Designing a minibinder against Desulfovibrio GcvR

The target was GcvR, the glycine cleavage system transcriptional antiactivator from Desulfovibrio.

Target sequence: MKKLTISFLGRDCPGIVSAVSQILGQTGCNIIEVTQTILCGEFAAIFIVQAPENVTEESLHSQLALGLVDAKLDLSVLVRPAVEGRWEDSVVSQPFVVTVDGPDRPGLIAAMSRVFARHGVNIDSLKAVLGQEHSNHALFVFEVKVPEKADLGRLRRELASEGQAQGLRVSVQHRDIFEAVHRIGSF

Starting binder: SNEEKMVLILLYIFQTIPVTTEEEEIELMREILEYGKENLSEKAYNELIEMLRKYGYAKVVDKVLKEQ

A model of the two together, with the target as the first chain:
């Protein structure tokens, strides 16, 4: 058995995960892990599967593409070998929540992301919460992993400086503290 | 307990107030530790210090503590 990564991207519709899972089952693959999301009507998913050694990436791709057409699913599929990401296993890190609050401006995410990259910080998720329709206010919440060897103080100060330059308030909180404080103030 | 909540609140305040220079960070830490020393039992104050170290702020905590 060998591990493969299978990605799907395209138009969302009701029952899409069920249909995709049935097509995968018909290929003889055992599904190990799934993550999926829907954004603005676009469906995206990544499956980690175990496949028989005689199954090629090309043959699996062809079977999946045909199955998607037969099921009338408007999805593209990509098949790759599943290899372990080396930085994930070799870096001891801690989870932080970075909140960015202020006027919504072009390039805001790029600016914060550059600071994260300089410090080796991986972004696990990013959610944008726009304000009321009558305000040009934005709230961005980054869930990140900060390497234990990184200089947290310098990271925090650089994020704050970048925010100040753009009129934004930036806070950096360890996830455990963020969760504990929100539990106390549960509203 | 109320002291456990105060420790968390002080950690939260330190983490949420933006600082852009090391001097600002040191001053904020000093204010947090002074407040904690005045308002917490010795046990809870030591817990505050331990949590600040645990969550990545050992350098600035220790610098402020050495100002004696």
């Amino acid at each position: 058995m060998k591990k493969l990564t299978i990605s799907f991207l395209g138009r969302d519709c009701p029952g899409i995960v069920s249909a995709v899972s049935q097509i995968l089952g018909q290929t003889g693959c055992n599904i190990i892990e799934v993550t999926q999301t829907i954004l603005c009507g676009e469906f995206a998913a990544i499956f980690i599967v175990q496949a028989p050694e005689n199954v090629t990436e090309e043959s699996l791709h062809s079977q999946l593409a045909l199955g998607l057409v037969d099921a009338k699913l408007d999805l593209s599929v990509l098949v790759r070998p599943a290899v372990e990401g080396r930085w994930e296993d070799s870096v001891v890190s801690q989870p932080f929540v970075v909140t960015v609050d202020g006027p919504d401006r072009p390039g805001l995410i790029a600016a914060m992301s550059r600071v994260f990259a300089r410090h080796g910080v991986n972004i696990d998720s990013l959610k944008a919460v726009l304000g009321q329709e009558h305000s040009n206010h934005a709230l961005f919440v980054f869930e990140v992993k900060v390497p234990e060897k990184a200089d947290l103080g310098r990271l925090r100060r650089e994020l704050a400086s970048e925010g100040q330059a753009q009129g934004l308030r930036v806070s950096v909180q360890h996830r455990d503290i963020f969760e504990a404080v929100h539990r106390i103030g549960s509203f | 307990s109320n002291e456990e909540k105060m420790v968390l609140i002080l950690l939260y305040i330190f983490q949420t107030i933006p600082v852009t220079t090391e001097e600002e960070e040191i001053e904020l830490m000093r204010e947090i530790l002074e407040y904690g020393k005045e308002n917490l039992s010795e046990k809870a104050y030591n817990e505050l210090i331990e949590m600040l170290r645990k969550y990545g702020y050992a350098k600035v905590v220790d610098k402020v503590l050495k100002e004696q």

Every structure here was computed, and every verdict on binding was read from those models rather than measured.

1. We began with Y12F, in the binder's first helix, where Tyr12 rested against target Gln173 and Val181. With this mutation introduced, predicted affinity held steady, and the starting design remained our reference. Phenylalanine kept both contacts, so the hydroxyl seemed dispensable.

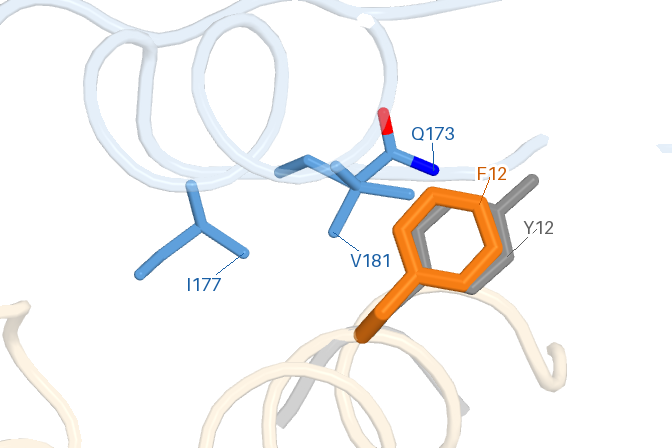
Y12F beside target Gln173, Ile177 and Val181, with the old side chain gray, the new one orange and target residues blue. Each close-up shows one of several predicted models, with close polar atoms joined by dashes; a bond that most other predictions lack is treated as absent in the text.

2. Next came Q15S with Y55R. Binder Gln15 made backbone hydrogen bonds with target Val172, hydrogen-bonded to the His174 backbone, and touched Gln173 and Ile177. Binder Tyr55, in helix three, lay against target His174, Asp176 and Ile177, hydrogen-bonding to the aspartate. The predicted outcome was a steep decline, and the reference stood. The variant could not be placed reliably, and neither mutation could be blamed alone.

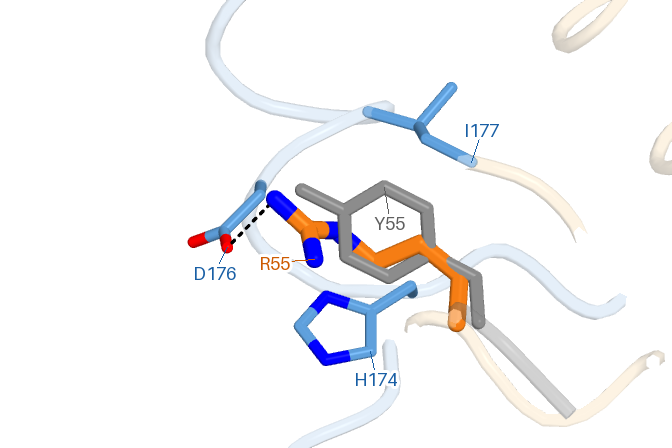
Y55R near target His174, Asp176 and Ile177.

3. Y55R was then paired with E25K, in helix two, where Glu25 formed salt bridges with target Arg156 and Arg157. Following these mutations, the binder was expected to bind far less tightly, so both were dropped. Again the pose was uncertain. Lysine facing two arginines would plausibly be repelled, though Y55R could also have been responsible.

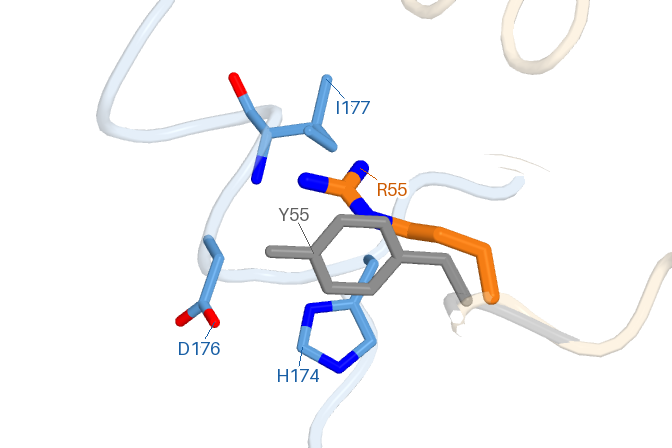
Y55R, overlaid on the earlier design's pose, near target His174, Asp176 and Ile177.

4. E25A, by itself, replaced that same salt-bridging glutamate. With alanine introduced, predicted affinity fell, and we kept the reference. No dependable pose emerged, but the result suggested that this basic patch of the target favored a negative partner.

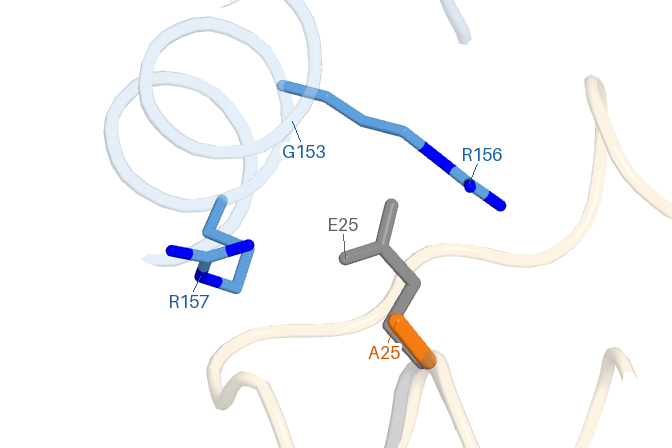
E25A near target Gly153, Arg156 and Arg157.

5. In the binder's fourth helix, Tyr57 leaned on target Leu152, and the mutation was Y57W. The modelled outcome was a large improvement, making this variant the reference. Tryptophan kept Leu152 and also reached Arg156, probably because its broader ring could cover both a leucine and an arginine side chain. Elsewhere, binder Glu22 met target Arg157 and binder Lys59 formed a salt bridge with target Asp151, while binder Tyr55 lost its hydrogen bond.

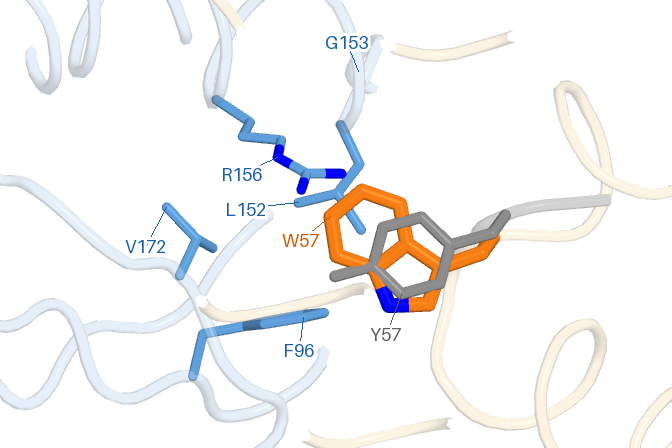
Y57W among target Phe96, Leu152, Gly153, Arg156 and Val172.

6. Now consider Q15T with T21I. Binder Gln15 lay along target Val172 to His174, while Thr21, in the following loop, only grazed target Arg157. The variant was predicted to bind much less tightly and was set aside. Without a trustworthy pose, there were no contacts to explain why.

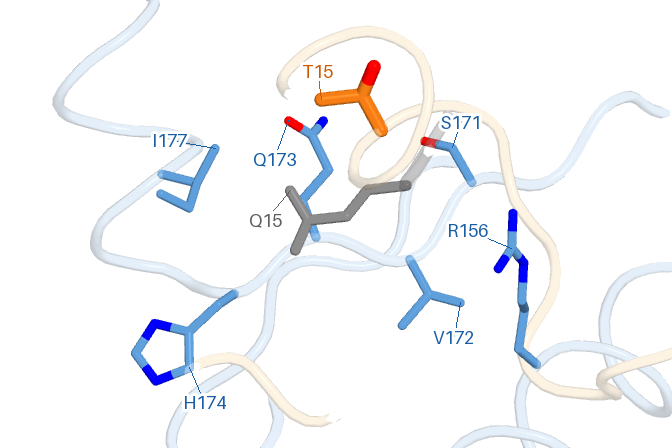
Q15T, overlaid on the earlier design's pose, near target Val172, Gln173, His174 and Ile177.

7. V19I and E22N came together. Binder Val19, in the loop, touched target Arg156, and Glu22, in helix two, touched Arg157. With both introduced, computed affinity fell, leaving the reference unchanged. Isoleucine reached both arginines and asparagine kept Arg157, but binder Ile17 lost its backbone hydrogen bond to target Arg156, and binder Leu8 left target Ile184. The loop may have been nudged out of position.

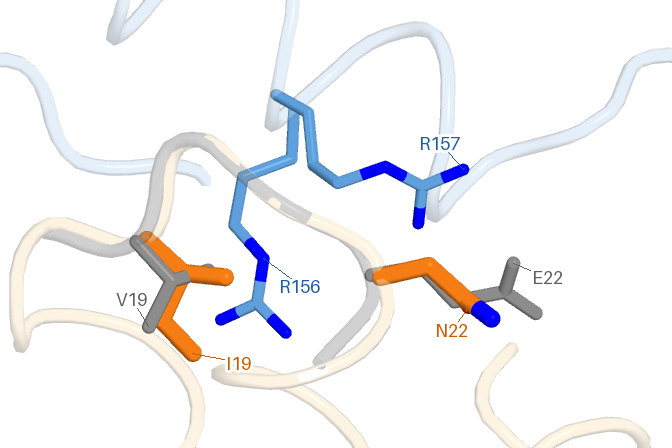
V19I and E22N beside target Arg156 and Arg157.

8. Two mutations were made next, M51A and W57I. Binder Met51, in helix three, brushed target Ile177, while Trp57 covered Leu152 and Arg156. The predicted outcome was a sharp decline, and neither was kept. Alanine made no consistent contact, and isoleucine held only Leu152. Binder Val19 also lost target Arg156, although binder Leu8 gained target Ile177 and Val181. Uncovering the arginine was a likely cost, but the pairing left that uncertain.

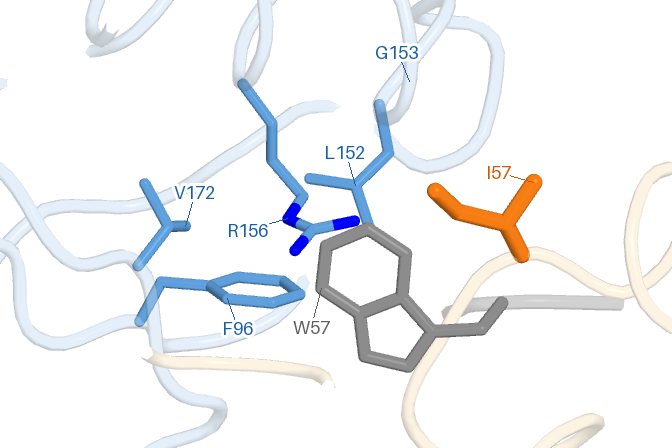
W57I near target Leu152, Gly153 and Arg156.

9. We returned to helix one with Y12N and F14Y. Binder Tyr12 touched target Gln173 and Val181, and Phe14 lay against Arg156, hydrogen-bonding to it through the backbone. Following these mutations, the binder was expected to bind more tightly, and it became the reference. Asparagine hydrogen-bonded to Gln173 and retained Val181, while tyrosine added a further hydrogen bond to Arg156. Either new bond might have outweighed the losses, which were binder Thr20's contact with target Ser161 and binder Glu25's salt bridge to target Arg156.

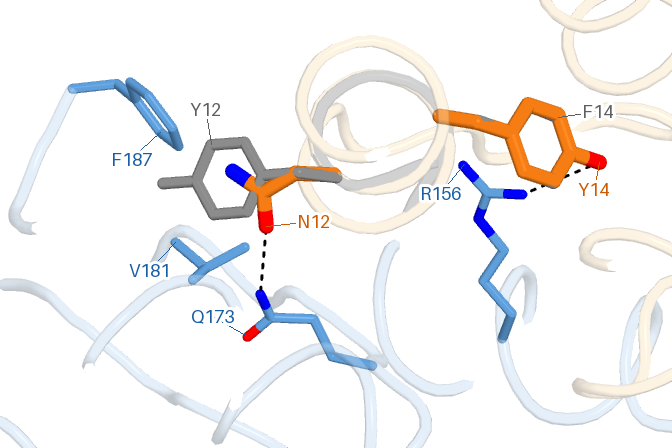
Y12N and F14Y with target Arg156, Gln173 and Val181.

10. K5I changed a helix-one lysine that had no stable target contact in this reference. With isoleucine introduced, predicted affinity stayed about level, and the reference stayed too. The new side chain found no steady partner either, presumably because it sat at the margin of the interface.

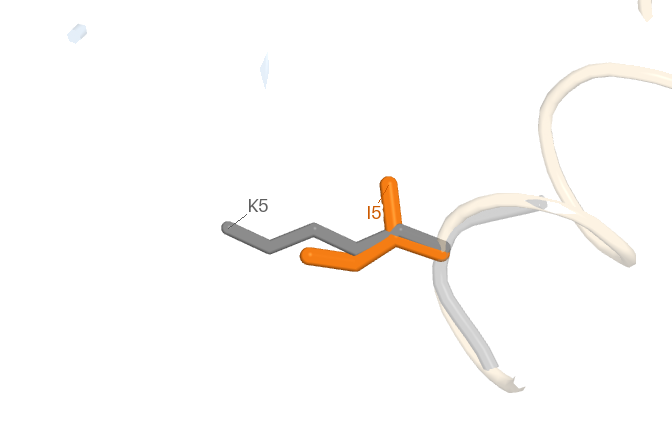
K5I, with no target residue close enough to be drawn.

11. A single change was made, Q15R, at the glutamine bonded to the backbone of target Val172 and His174. The computed outcome was a severe decline, so arginine was discarded. The model settled on no convincing pose. A long, positively charged side chain may have fitted poorly so close to the target's strand.

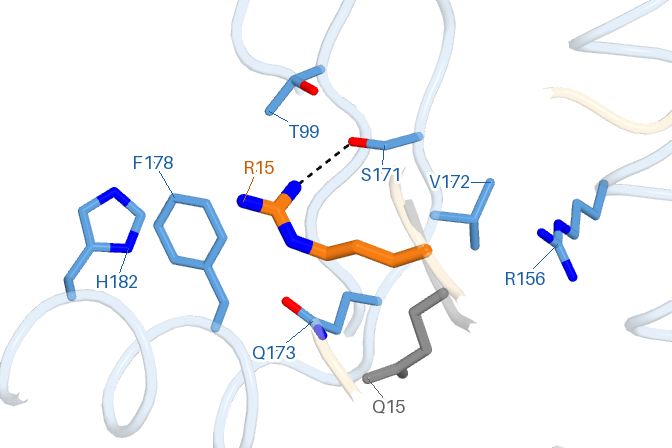
Q15R near target Arg156, Val172, Gln173 and Phe178.

12. Q15T appeared again, now with E22V. Binder Gln15 still lay along the target strand, and Glu22 by this point only skimmed target Arg157. The variant was predicted to bind more tightly and took over as the reference. Threonine preserved the backbone bonding with Val172 and hydrogen-bonded to Gln173, giving up His174 and Ile177. Valine settled against Arg157, perhaps suiting its aliphatic stem, and binder Thr20 regained target Ser161. Since Q15T had fared badly with T21I on an earlier reference, context evidently mattered, and the credit belonged to the pair.

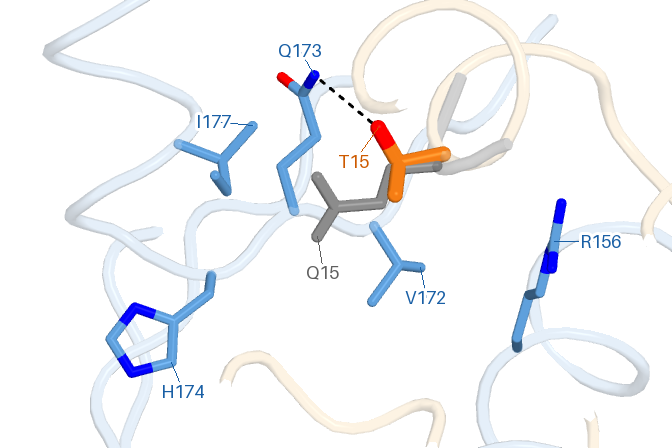
Q15T beside target Val172, Gln173, His174 and Ile177.

13. Then came L8K with Y55H. Binder Leu8, in helix one, contacted target Ala180 and Ile184, and Tyr55 contacted His174, Asp176 and Ile177. With these introduced, modelled affinity was essentially unchanged, and the reference was retained. Lysine made only glancing contacts, while histidine kept all three of tyrosine's partners and hydrogen-bonded to Asp176. Both may have been tolerated, or a loss may have offset a gain.

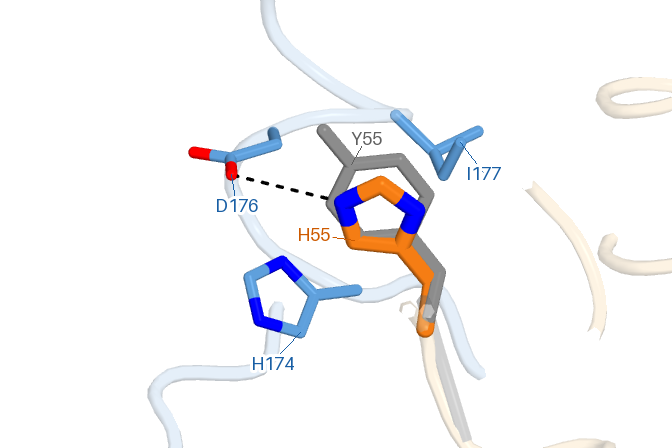
Y55H beside target His174, Asp176 and Ile177.

14. W57D put a small acid in place of the ring spanning target Leu152 and Arg156. The predicted outcome was a large decline, and tryptophan stayed. Aspartate merely brushed target Gly153. Binder Tyr14 lost its packing and side-chain hydrogen bond with target Arg156, and binder Ile17 lost its backbone bond there. This suggested that tryptophan helped hold the arginine in place for its other partners.

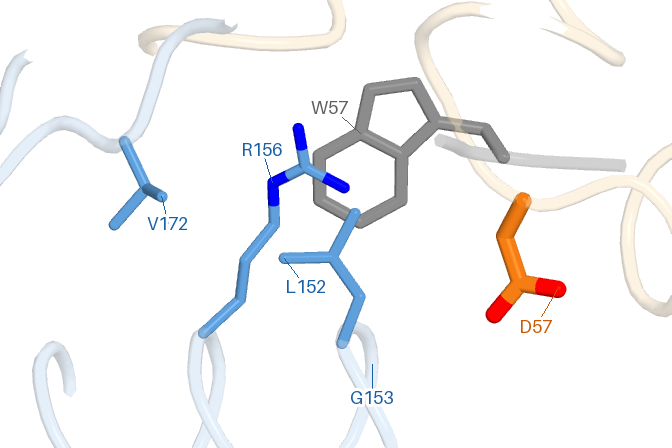
W57D near target Leu152, Gly153 and Arg156.

15. V22E and W57N replaced the binder valine on target Arg157 and the tryptophan on Leu152 and Arg156. Following these mutations, the binder was expected to bind far less tightly, and we kept the reference. Glutamate scarcely reached Arg157, and asparagine only grazed Gly153. Target Arg156 left binder Tyr14 and bonded instead to the backbone of binder Tyr55 and Gly56. Losing the large ring seemed the likelier cause.

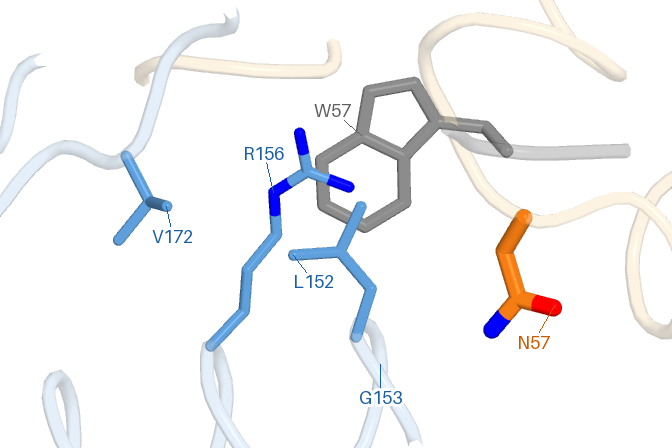
W57N near target Leu152, Gly153 and Arg156.

16. E25M was combined with M51F. Binder Glu25 held a salt bridge to target Arg157, and Met51 lightly touched Ile177. With both introduced, predicted affinity dropped steeply, and neither was carried forward. Methionine lay against target Gly153, and phenylalanine found no lasting contact. Binder Leu8 gained target Phe187, but binder Tyr14 lost its side-chain contacts with target Arg156. As with E25A, the missing charge probably contributed.

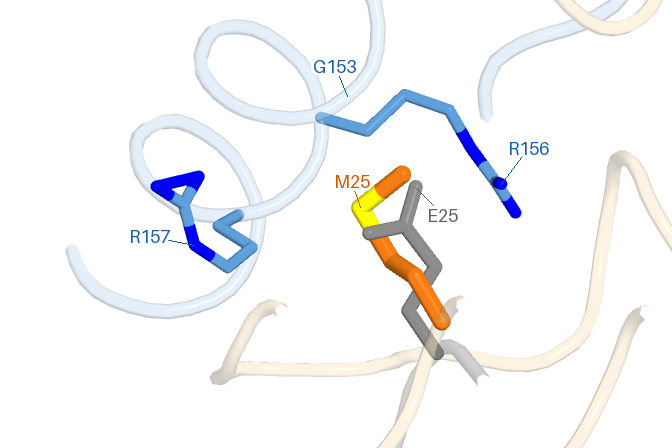
E25M near target Gly153, Arg156 and Arg157.

17. I17T was made alongside W57D. Binder Ile17, in the loop, hydrogen-bonded through its backbone to target Arg156, which Trp57 covered along with Leu152. The computed outcome was a large decline, so the reference stood. Threonine just reached target Arg169, and aspartate just reached Gly153. Binder Tyr14 and Val19 lost side-chain contacts with target Arg156, though binder Leu8 gained target Val181. W57D alone had done similar damage, so we learned little about I17T.

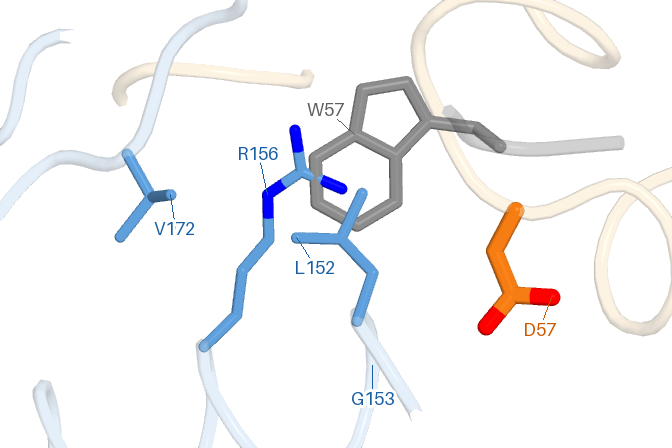
W57D near target Leu152, Gly153, Arg156 and Val172.

The best design overall was variant 12, carrying Y12N, F14Y, Q15T, E22V and Y57W. Its interface was modelled with confidence, and it was predicted to bind far better than the starting design.

Final binder: SNEEKMVLILLNIYTTIPVTTVEEEIELMREILEYGKENLSEKAYNELIEMLRKYGWAKVVDKVLKEQ

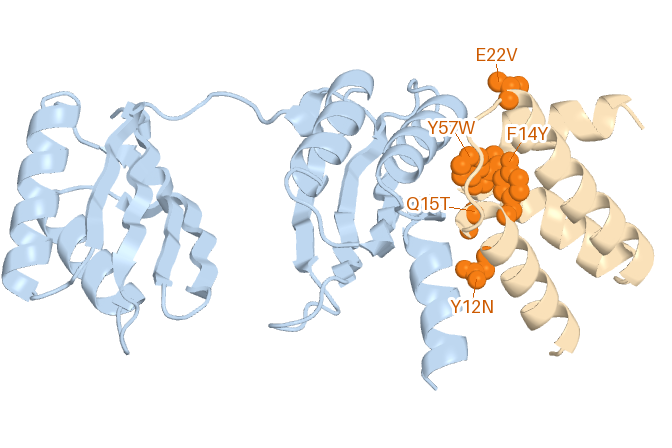
The final complex, with the target pale blue, the binder pale orange and the side chains that differ from the start as orange spheres.

So what did this target want? Above all, the predictions favored surrounding target Arg156. That meant a large aromatic at binder position 57, best of all tryptophan, which also covered target Leu152, together with binder Tyr14, Val19 and the Ile17 backbone. At target Arg157, they favored glutamate at binder position 25 and accepted valine at 22.

Along the target strand, the models favored backbone bonding from binder position 15 to target Val172, with Asn12 and Thr15 hydrogen-bonding to target Gln173, although both arrived in paired mutations. A ring, tyrosine or histidine, suited binder position 55 against target His174, Asp176 and Ile177, while positions 5 and 8 appeared more forgiving. The predictions argued against smaller, nonaromatic residues at 57, removing the acid at 25, and arginine at 15, and less certainly against arginine at 55.